# Mutations in an antibody Fv directed at glycine cleavage system H protein

The target is the lipoyl-binding domain of glycine cleavage system H protein from Gloeobacter violaceus. The site is a largely acidic surface of strands and loops, with a hydrophobic patch and a short stretch of helix.

Target sequence: TVVVGVTSYAVDQLGDIVFVSLPEEGDRINRGDSFGSIESVKAVEELYAPLSGTVLSVNTVAVEDPALIGSDPYGDGWLIKVR

Starting Fv: VH: QLQLQESGPGLVKPSETLTLTCTVSGGSVSSKHYRWVWIRQPPGKGLEWIGHINQYEVTVYNPSLKSRVTVSVDTSKNQFSLKLNSVAATDTALYYCARQRLDSGDAFIYIWGQGTLVTVSS VL: QSALTQPASVSGSPGQSITISCTGTSSDIGPFNYFSWYQQHPGKAPELMIYKTSKRPSGVSDRFSGSKSGNTASLTISGLQAEDEADYYCSSLGKALVTVFGGGTKLTVL

Computed backbone of the complex, before any changes:
Amino acid sequence: TVVVGVTSYAVDQLGDIVFVSLPEEGDRINRGDSFGSIESVKAVEELYAPLSGTVLSVNTVAVEDPALIGSDPYGDGWLIKVR
Amino acid sequence: QLQLQESGPGLVKPSETLTLTCTVSGGSVSSKHYRWVWIRQPPGKGLEWIGHINQYEVTVYNPSLKSRVTVSVDTSKNQFSLKLNSVAATDTALYYCARQRLDSGDAFIYIWGQGTLVTVSS
Amino acid sequence: QSALTQPASVSGSPGQSITISCTGTSSDIGPFNYFSWYQQHPGKAPELMIYKTSKRPSGVSDRFSGSKSGNTASLTISGLQAEDEADYYCSSLGKALVTVFGGGTKLTVL
Repeated sequence: TVVVGVTSYAVDQLGDIVFVSLPEEGDRINRGDSFGSIESVKAVEELYAPLSGTVLSVNTVAVEDPALIGSDPYGDGWLIKVR
Repeated sequence: QLQLQESGPGLVKPSETLTLTCTVSGGSVSSKHYRWVWIRQPPGKGLEWIGHINQYEVTVYNPSLKSRVTVSVDTSKNQFSLKLNSVAATDTALYYCARQRLDSGDAFIYIWGQGTLVTVSS
Repeated sequence: QSALTQPASVSGSPGQSITISCTGTSSDIGPFNYFSWYQQHPGKAPELMIYKTSKRPSGVSDRFSGSKSGNTASLTISGLQAEDEADYYCSSLGKALVTVFGGGTKLTVL
């Protein structure tokens, strides 16, 4: 199981995060392809898969409150878990 | 109750610029969690998304139209606008403004304007 | 040509159930993570019937249901009635938060 998120560097470049589009449980992602998008107060950016696999879970807290991705990118601000 | 009303010319000549305005009442164009959207529908054809703008003036455009499209917001008038350059007969359509709601990772359009027909003709 | 493919038309008789499909046809435009469905009667603006793939807004009959399997979303209408005769569009967010509409499906109630 691999946990996928954004780096603190990416958070610093984006600014405040206001929306994130993520896959659902059971969806397949492929390494190098976009699996979702993130919108900040400055821009829209793509989220690229670091590996191939099946989505086991999605961080619904972060989806409901995207600011969490910015405030705690290495902790509670994770995005998806992949097998 | 939020309402959206499109306004602008019904007839535009080829090669000119189409400008449409959407007036928002019962709410604010600066409200969080929304995007302000333009969509068109050529007669007898399907819906085509043109683009949207949010309260931070971040825009996203249909790639097929991006070179000709500008969407903007005027908070003092509580309006948002579409500018489409260099129009041709294929730009004849019913133009809708709409409000897209952002909710828990989803984005969908609950509130639509009535639509305004724009004909491009000599 | 849309990245979300719908059949051009479907038909059914009063009381029957029908399903309209919506399939993502290009990985360059996807992924498509949630789907919404819109009903449009002639001369009227579209009306939201389903959002978040399977949820109904307040006021929409429970005869309408949505689901997804892989890259294909489905709208199912049970207990068909004459007023269900309309055009139906699926929609989703693609790459870079571009909104995509399917090409539309004309539903005829025979």

All structures and effects on binding described here are computed, and none has been tested experimentally. Numbering runs sequentially along each chain. Each variant is built on and compared with the reference, the best design up to that point.

## Light-chain N33K

The Fv bearing light-chain N33K is predicted to engage the target more tightly than the starting design and becomes the reference. In CDR-L1, asparagine hydrogen-bonds to target S21 and the L22 backbone and rests against L22 and P23. Lysine trades these contacts for packing against target E24, while light-chain K95 loses contact with target E46. A positive charge plausibly suits this acidic edge.

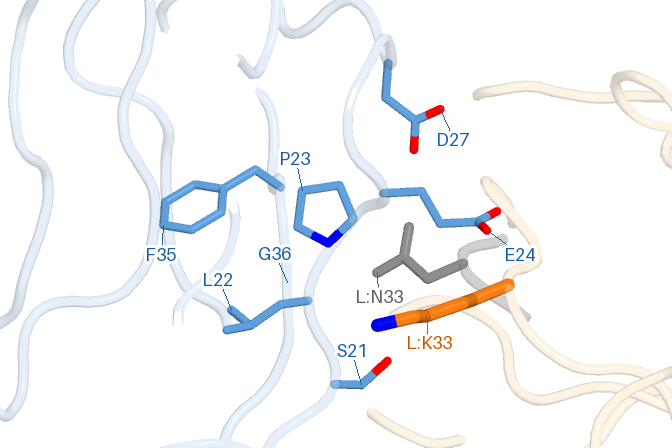
Light-chain N33K near target S21, L22, P23 and E24, with the old side chain gray, the new one orange and target residues blue. Throughout, dashed lines are the polar contacts of just the one model drawn; only those that persist from model to model count as bonds in the text.

## Light-chain F32H

With light-chain F32H, predicted binding holds steady, and the reference is unchanged. Neither ring makes a persistent target contact from this CDR-L1 position, which may explain why the more polar histidine is tolerated.

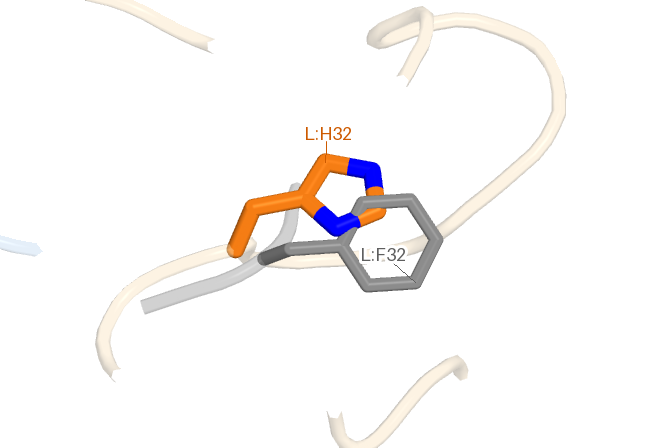
Light-chain F32H, with no target residue close enough to draw.

## Heavy-chain R35Y

The heavy-chain R35Y variant is expected to bind far more loosely than the reference and is discarded. The CDR-H1 arginine forms a salt bridge with target E39, whereas the tyrosine variant cannot be placed reliably on the target. A neutral ring cannot replace the charge pairing, and that is the likely cause.

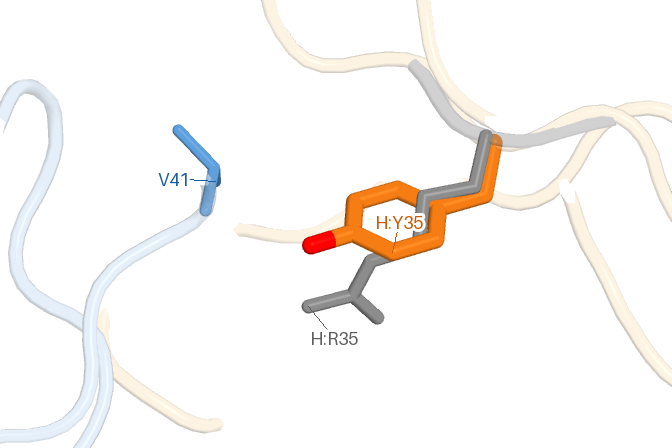
Heavy-chain R35Y near target V41, with the reference superposed on the variant.

## Light-chain A96E

Modeling light-chain A96E suggests that it impairs binding, so alanine stays. The backbone at this CDR-L3 position still hydrogen-bonds to target S37 and E46, but the new glutamate also lies against E46, probably bringing like charges together. Elsewhere, heavy-chain S104 loses contact with target E64.

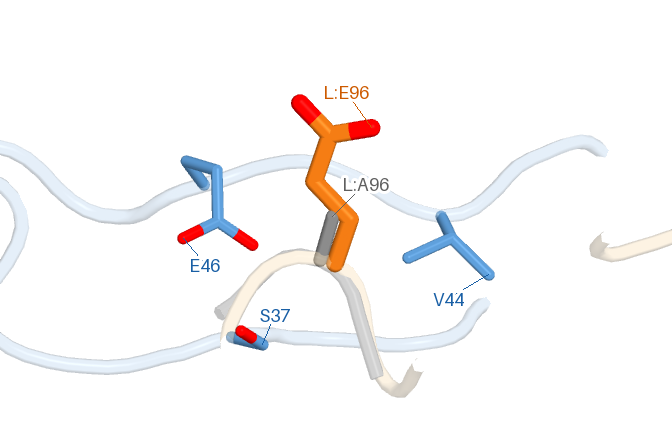
Light-chain A96E beside target S37, V44 and E46.

## Heavy-chain Q100G

The Fv bearing heavy-chain Q100G is predicted to hold the target far less tightly than the reference and is dropped. Neither residue has a stable target contact in CDR-H3. Light-chain A96 gains packing against target E46 and heavy-chain S104 loses it against target E64, which hardly explains so large an effect. Glycine may deprive the loop of internal support.

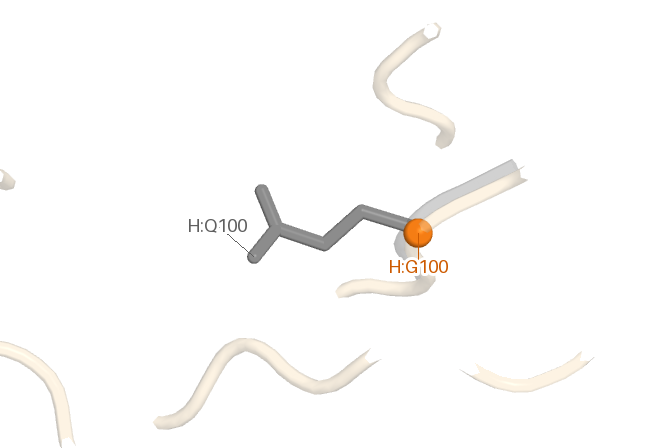
Heavy-chain Q100G, with no target residue within drawing range.

## Heavy-chain R35Y+D103L+S104D

With heavy-chain R35Y+D103L+S104D, computed binding worsens greatly, and none of the mutations is kept. In the reference, heavy-chain R35 pairs with target E39, heavy-chain S104 touches target E64, and heavy-chain D103 has no lasting contact. The variant has no dependable binding geometry. R35Y alone is similarly damaging, so the effects of the CDR-H3 mutations cannot be read here.

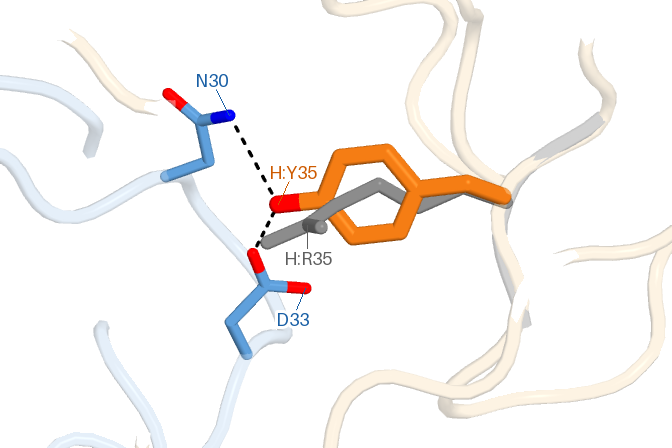
Heavy-chain R35Y near target N30 and D33, with the reference superposed on the variant.

## Heavy-chain S104G

The heavy-chain S104G variant is expected to bind on par with the reference, which stays in place. Serine in CDR-H3 rests against target E64, while glycine only grazes V63 and E64. Target E64 gains a salt bridge with light-chain K52 but also comes near the negative heavy-chain D103, and these changes may offset each other.

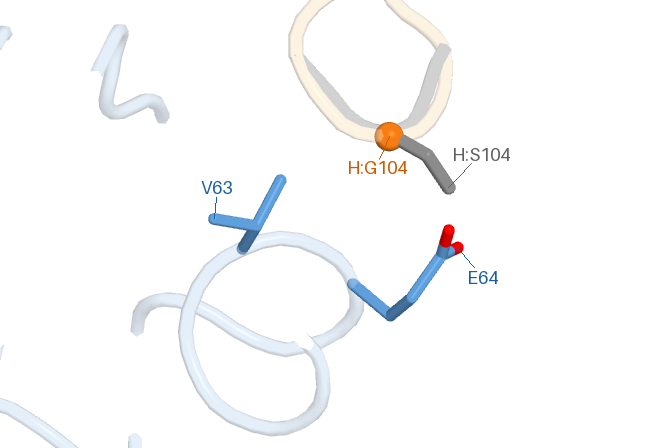
Heavy-chain S104G beside target V63 and E64.

## Light-chain L97G

When modeled, light-chain L97G appears to impair binding severely, and leucine is retained. This CDR-L3 side chain nestles against target F19, S37, E39 and V44. Without it, the Fv's position on the target is uncertain, probably because glycine leaves the hydrophobic patch uncovered.

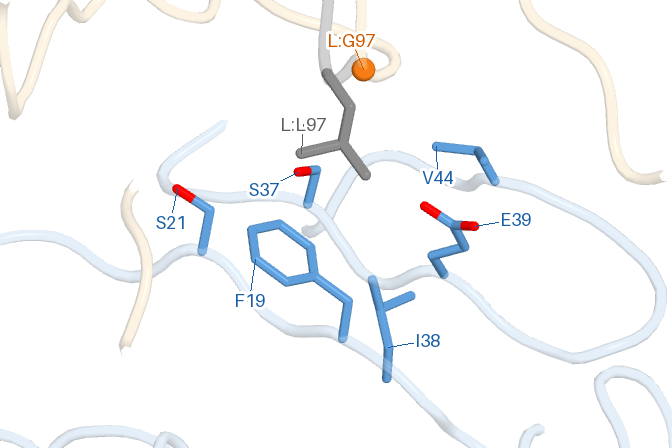
Light-chain L97G among target F19, S37, E39 and V44.

## Light-chain F32H+K33N+L93E

The Fv bearing light-chain F32H+K33N+L93E is predicted to engage the target about as tightly as the reference and is not adopted. Light-chain H32 makes no steady contact. The restored asparagine exchanges target E24 for hydrogen bonds to S21 and the L22 backbone and packing against P23. In CDR-L3, glutamate only brushes target F19, where leucine packs, and light-chain K95 regains target E46. Given the earlier benefit of N33K, something may compensate for its reversal, but the contributions cannot be separated.

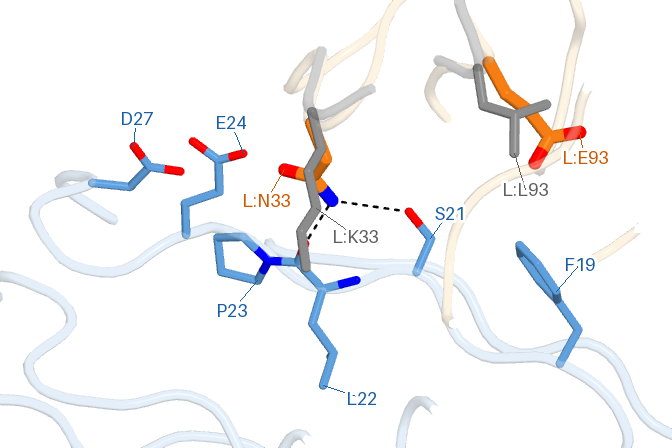
Light-chain K33N+L93E near target F19, S21, L22, P23 and E24.

## Heavy-chain R101Y+S104G+Y110D

With heavy-chain R101Y+S104G+Y110D, predicted binding improves, and this CDR-H3 variant becomes the reference. Heavy-chain positions 101 and 110 have no persistent target contact before or after. Glycine again reduces packing against target E64 to a light touch on V63 and E64, and heavy-chain D103 approaches the like-charged E64. These contacts do not explain the gain. S104G alone is neutral, so the other mutations probably contribute, perhaps through loop shape, although neither is isolated.

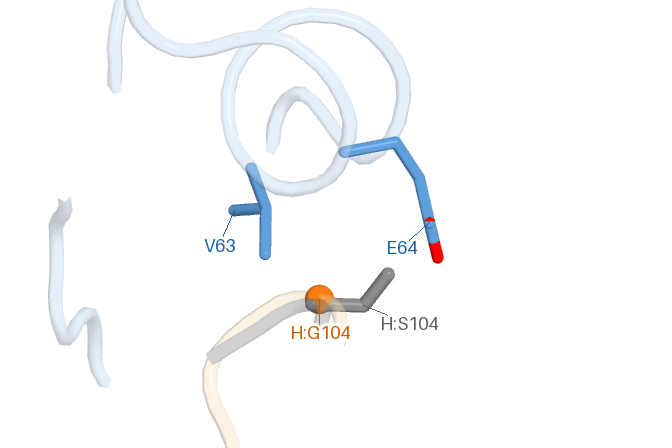
Heavy-chain S104G in the combined variant, beside target V63 and E64.

## Heavy-chain R35Y

The heavy-chain R35Y variant of the updated reference is expected to bind far more loosely and is set aside. Removing the arginine that pairs with target E39 again leaves no trustworthy model of the complex. The altered CDR-H3 apparently cannot make up for the salt bridge.

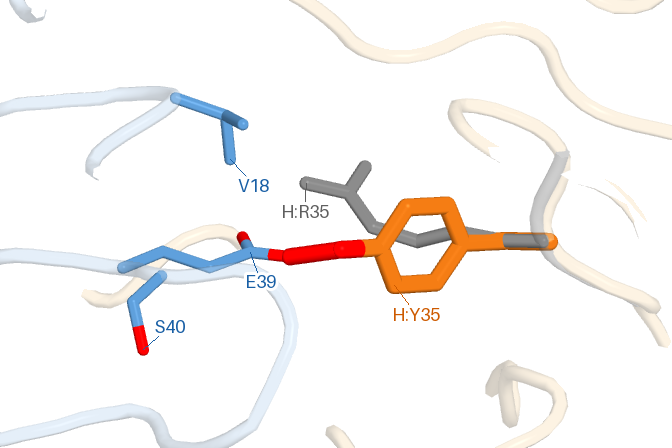
Heavy-chain R35Y near target V18, E39 and S40, with the reference superposed on the variant.

## Heavy-chain G104Y

Modeling heavy-chain G104Y suggests that it impairs binding slightly, so glycine remains. Tyrosine lies against target E64, which glycine scarcely reaches, and heavy-chain D103 is no longer close to that like charge. Both changes look favorable, so the contacts leave the small loss unexplained. The bulky ring may fit this part of CDR-H3 less well than serine or glycine.

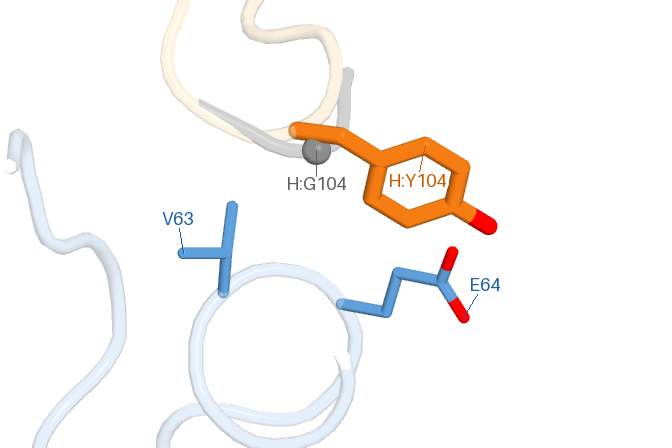
Heavy-chain G104Y beside target V63 and E64.

## Heavy-chain V60N

The Fv bearing heavy-chain V60N is predicted to engage the target less tightly than the reference and is not kept. The CDR-H2 valine meets target V44, a nonpolar contact that the polar asparagine does not maintain. Light-chain K95 also loses target S34. A new salt bridge between light-chain K52 and target E64 seems insufficient to repay these losses.

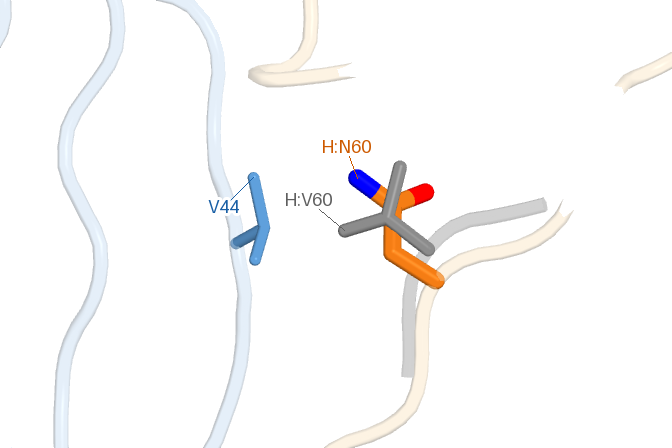
Heavy-chain V60N beside target V44.

## Heavy-chain G105W

With heavy-chain G105W, computed binding worsens sharply, and the reference stands. The CDR-H3 glycine skims target F19, V20 and V63. Tryptophan hydrogen-bonds to target S21 and the L22 backbone, but the Fv shifts. Although heavy-chain Y56, V58 and G104 gain contacts, light-chain K33 and K68 both lose target E24. The indole probably needs more room than the original arrangement allows.

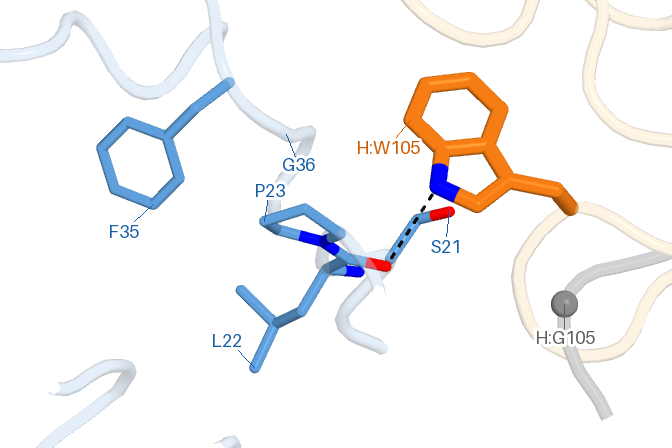
Heavy-chain G105W near target S21, L22 and P23, with the reference superposed on the variant.

## Heavy-chain A107S

The heavy-chain A107S variant is expected to bind more tightly than the reference and replaces it. Neither residue contacts the target consistently, so the effect is presumably indirect. Heavy-chain D103 no longer sits close to target E64, and the added hydroxyl may adjust CDR-H3 in a way that eases repulsion. G104Y removes the same approach without benefit, however, so this explanation is partial at best.

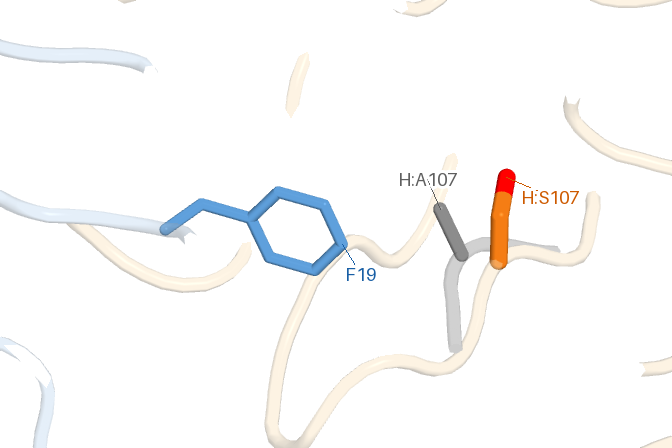
Heavy-chain A107S near target F19.

## Light-chain K33N

When modeled, light-chain K33N appears to impair binding greatly, and lysine is retained. Asparagine now lies against target F19 in a shifted complex, without its original hydrogen bonds. Target E24 loses both light-chain K33 and K68, target E39 loses heavy-chain N54, and target S34 loses light-chain K95. Heavy-chain K32 gains a salt bridge to target D16. Light-chain K33 may help orient the Fv, although the neutral result of F32H+K33N+L93E suggests that its importance depends on the surrounding sequence.

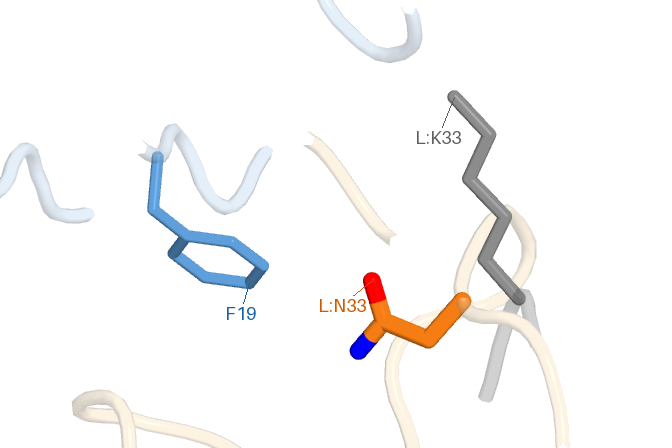
Light-chain K33N near target F19, with the reference superposed on the variant.

## Heavy-chain R35H+V58N+D103R

The Fv bearing heavy-chain R35H+V58N+D103R is predicted to hold the target far less tightly than the reference and is discarded. The original arginine pairs with target E39, the valine packs against target K42 and A43, and the aspartate grazes target F19. No reliable arrangement emerges for the variant. Histidine is shorter than arginine and mostly uncharged, making loss of the salt bridge a plausible cause, but the other mutations may share the blame.

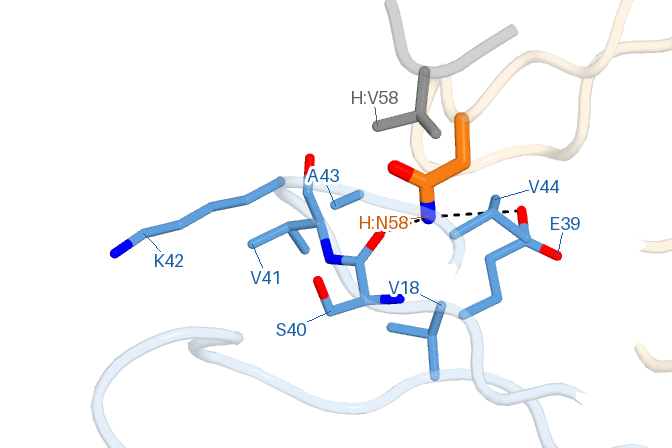
Heavy-chain V58N near target E39, S40, K42 and A43.

## Heavy-chain Y56I

With heavy-chain Y56I, predicted binding worsens greatly, so tyrosine stays. Its ring extends from CDR-H2 to cover target V41, while the isoleucine variant cannot be positioned with confidence. Hydrophobicity alone seems insufficient here, and the reach or flat face of the ring may matter.

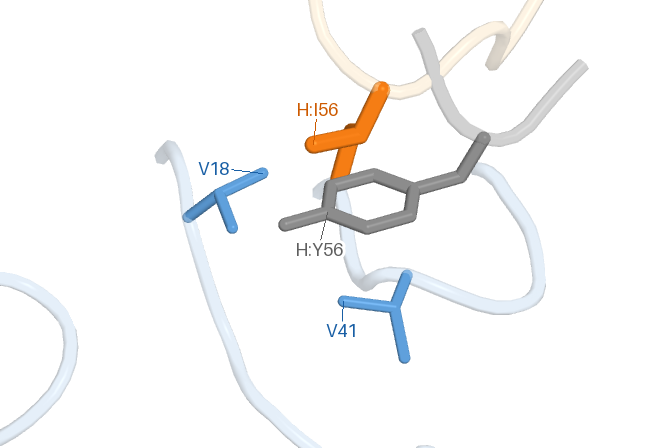
Heavy-chain Y56I beside target V18 and V41.

## Heavy-chain V58S

The heavy-chain V58S variant is expected to bind far more loosely than the reference and is dropped. The CDR-H2 valine rests against target K42 and A43, whereas serine hydrogen-bonds to target E39 and the S40 backbone. Heavy-chain Y56 and V60 gain packing, but light-chain K68 loses its salt bridge to target E24, and light-chain L93 leaves target F19. The new hydrogen bonds appear to be a poor exchange for the lost packing and charge pairing.

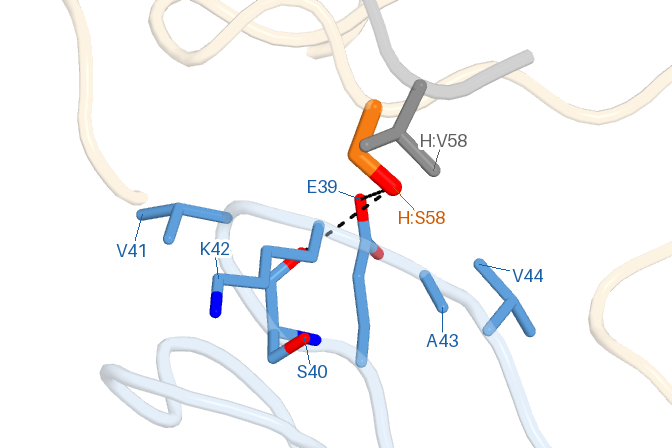
Heavy-chain V58S near target E39, S40, K42 and A43.

## Final design

The best design carries light-chain N33K and heavy-chain R101Y+S104G+A107S+Y110D. It is predicted to bind far better than the starting Fv, and its interface is modeled with confidence.

Final Fv: VH: QLQLQESGPGLVKPSETLTLTCTVSGGSVSSKHYRWVWIRQPPGKGLEWIGHINQYEVTVYNPSLKSRVTVSVDTSKNQFSLKLNSVAATDTALYYCARQYLDGGDSFIDIWGQGTLVTVSS VL: QSALTQPASVSGSPGQSITISCTGTSSDIGPFKYFSWYQQHPGKAPELMIYKTSKRPSGVSDRFSGSKSGNTASLTISGLQAEDEADYYCSSLGKALVTVFGGGTKLTVL

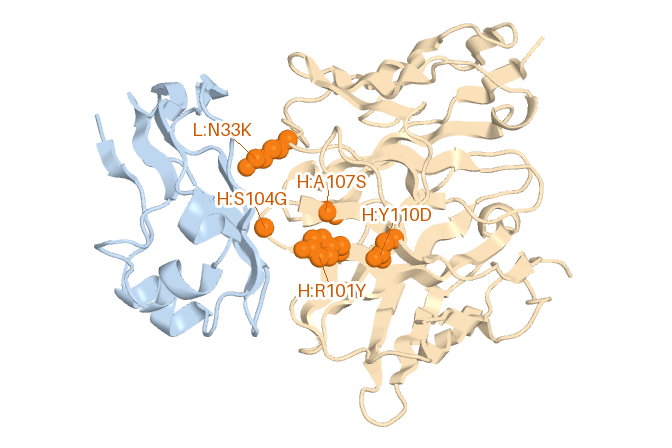
The whole final complex, with the target pale blue, the Fv pale orange and side chains that differ from the start as orange spheres.

## What the target favors in a binder

The predictions favor positive side chains opposite the target's acidic residues. Target E39 takes a salt bridge from heavy-chain R35 and a hydrogen bond from heavy-chain N54, and every variant lacking that arginine fares far worse. Target E24 is best served by light-chain K33 together with the light-chain framework residue K68.

They also favor well-fitted nonpolar packing. Light-chain L97 covers target F19 and V44, supported at F19 by heavy-chain L102 and the apparently more tolerant light-chain L93. The target segment from V41 to V44 prefers an aromatic ring at heavy-chain position 56 and valine over the polar residues tried at heavy-chain positions 58 and 60. Light-chain A96 bonds through its backbone and suits its place better than an acid beside target E46. In heavy-chain CDR-H3, small residues are preferred at 104 and 105, and glutamine at 100 and serine at 107 are favored despite lacking steady target contacts.

The modeled outcomes argue against removing the charge that faces target E39, placing glycine at light-chain 97 or heavy-chain 100, adding bulk at heavy-chain 105, and accepting new hydrogen bonds at the expense of established packing and salt bridges.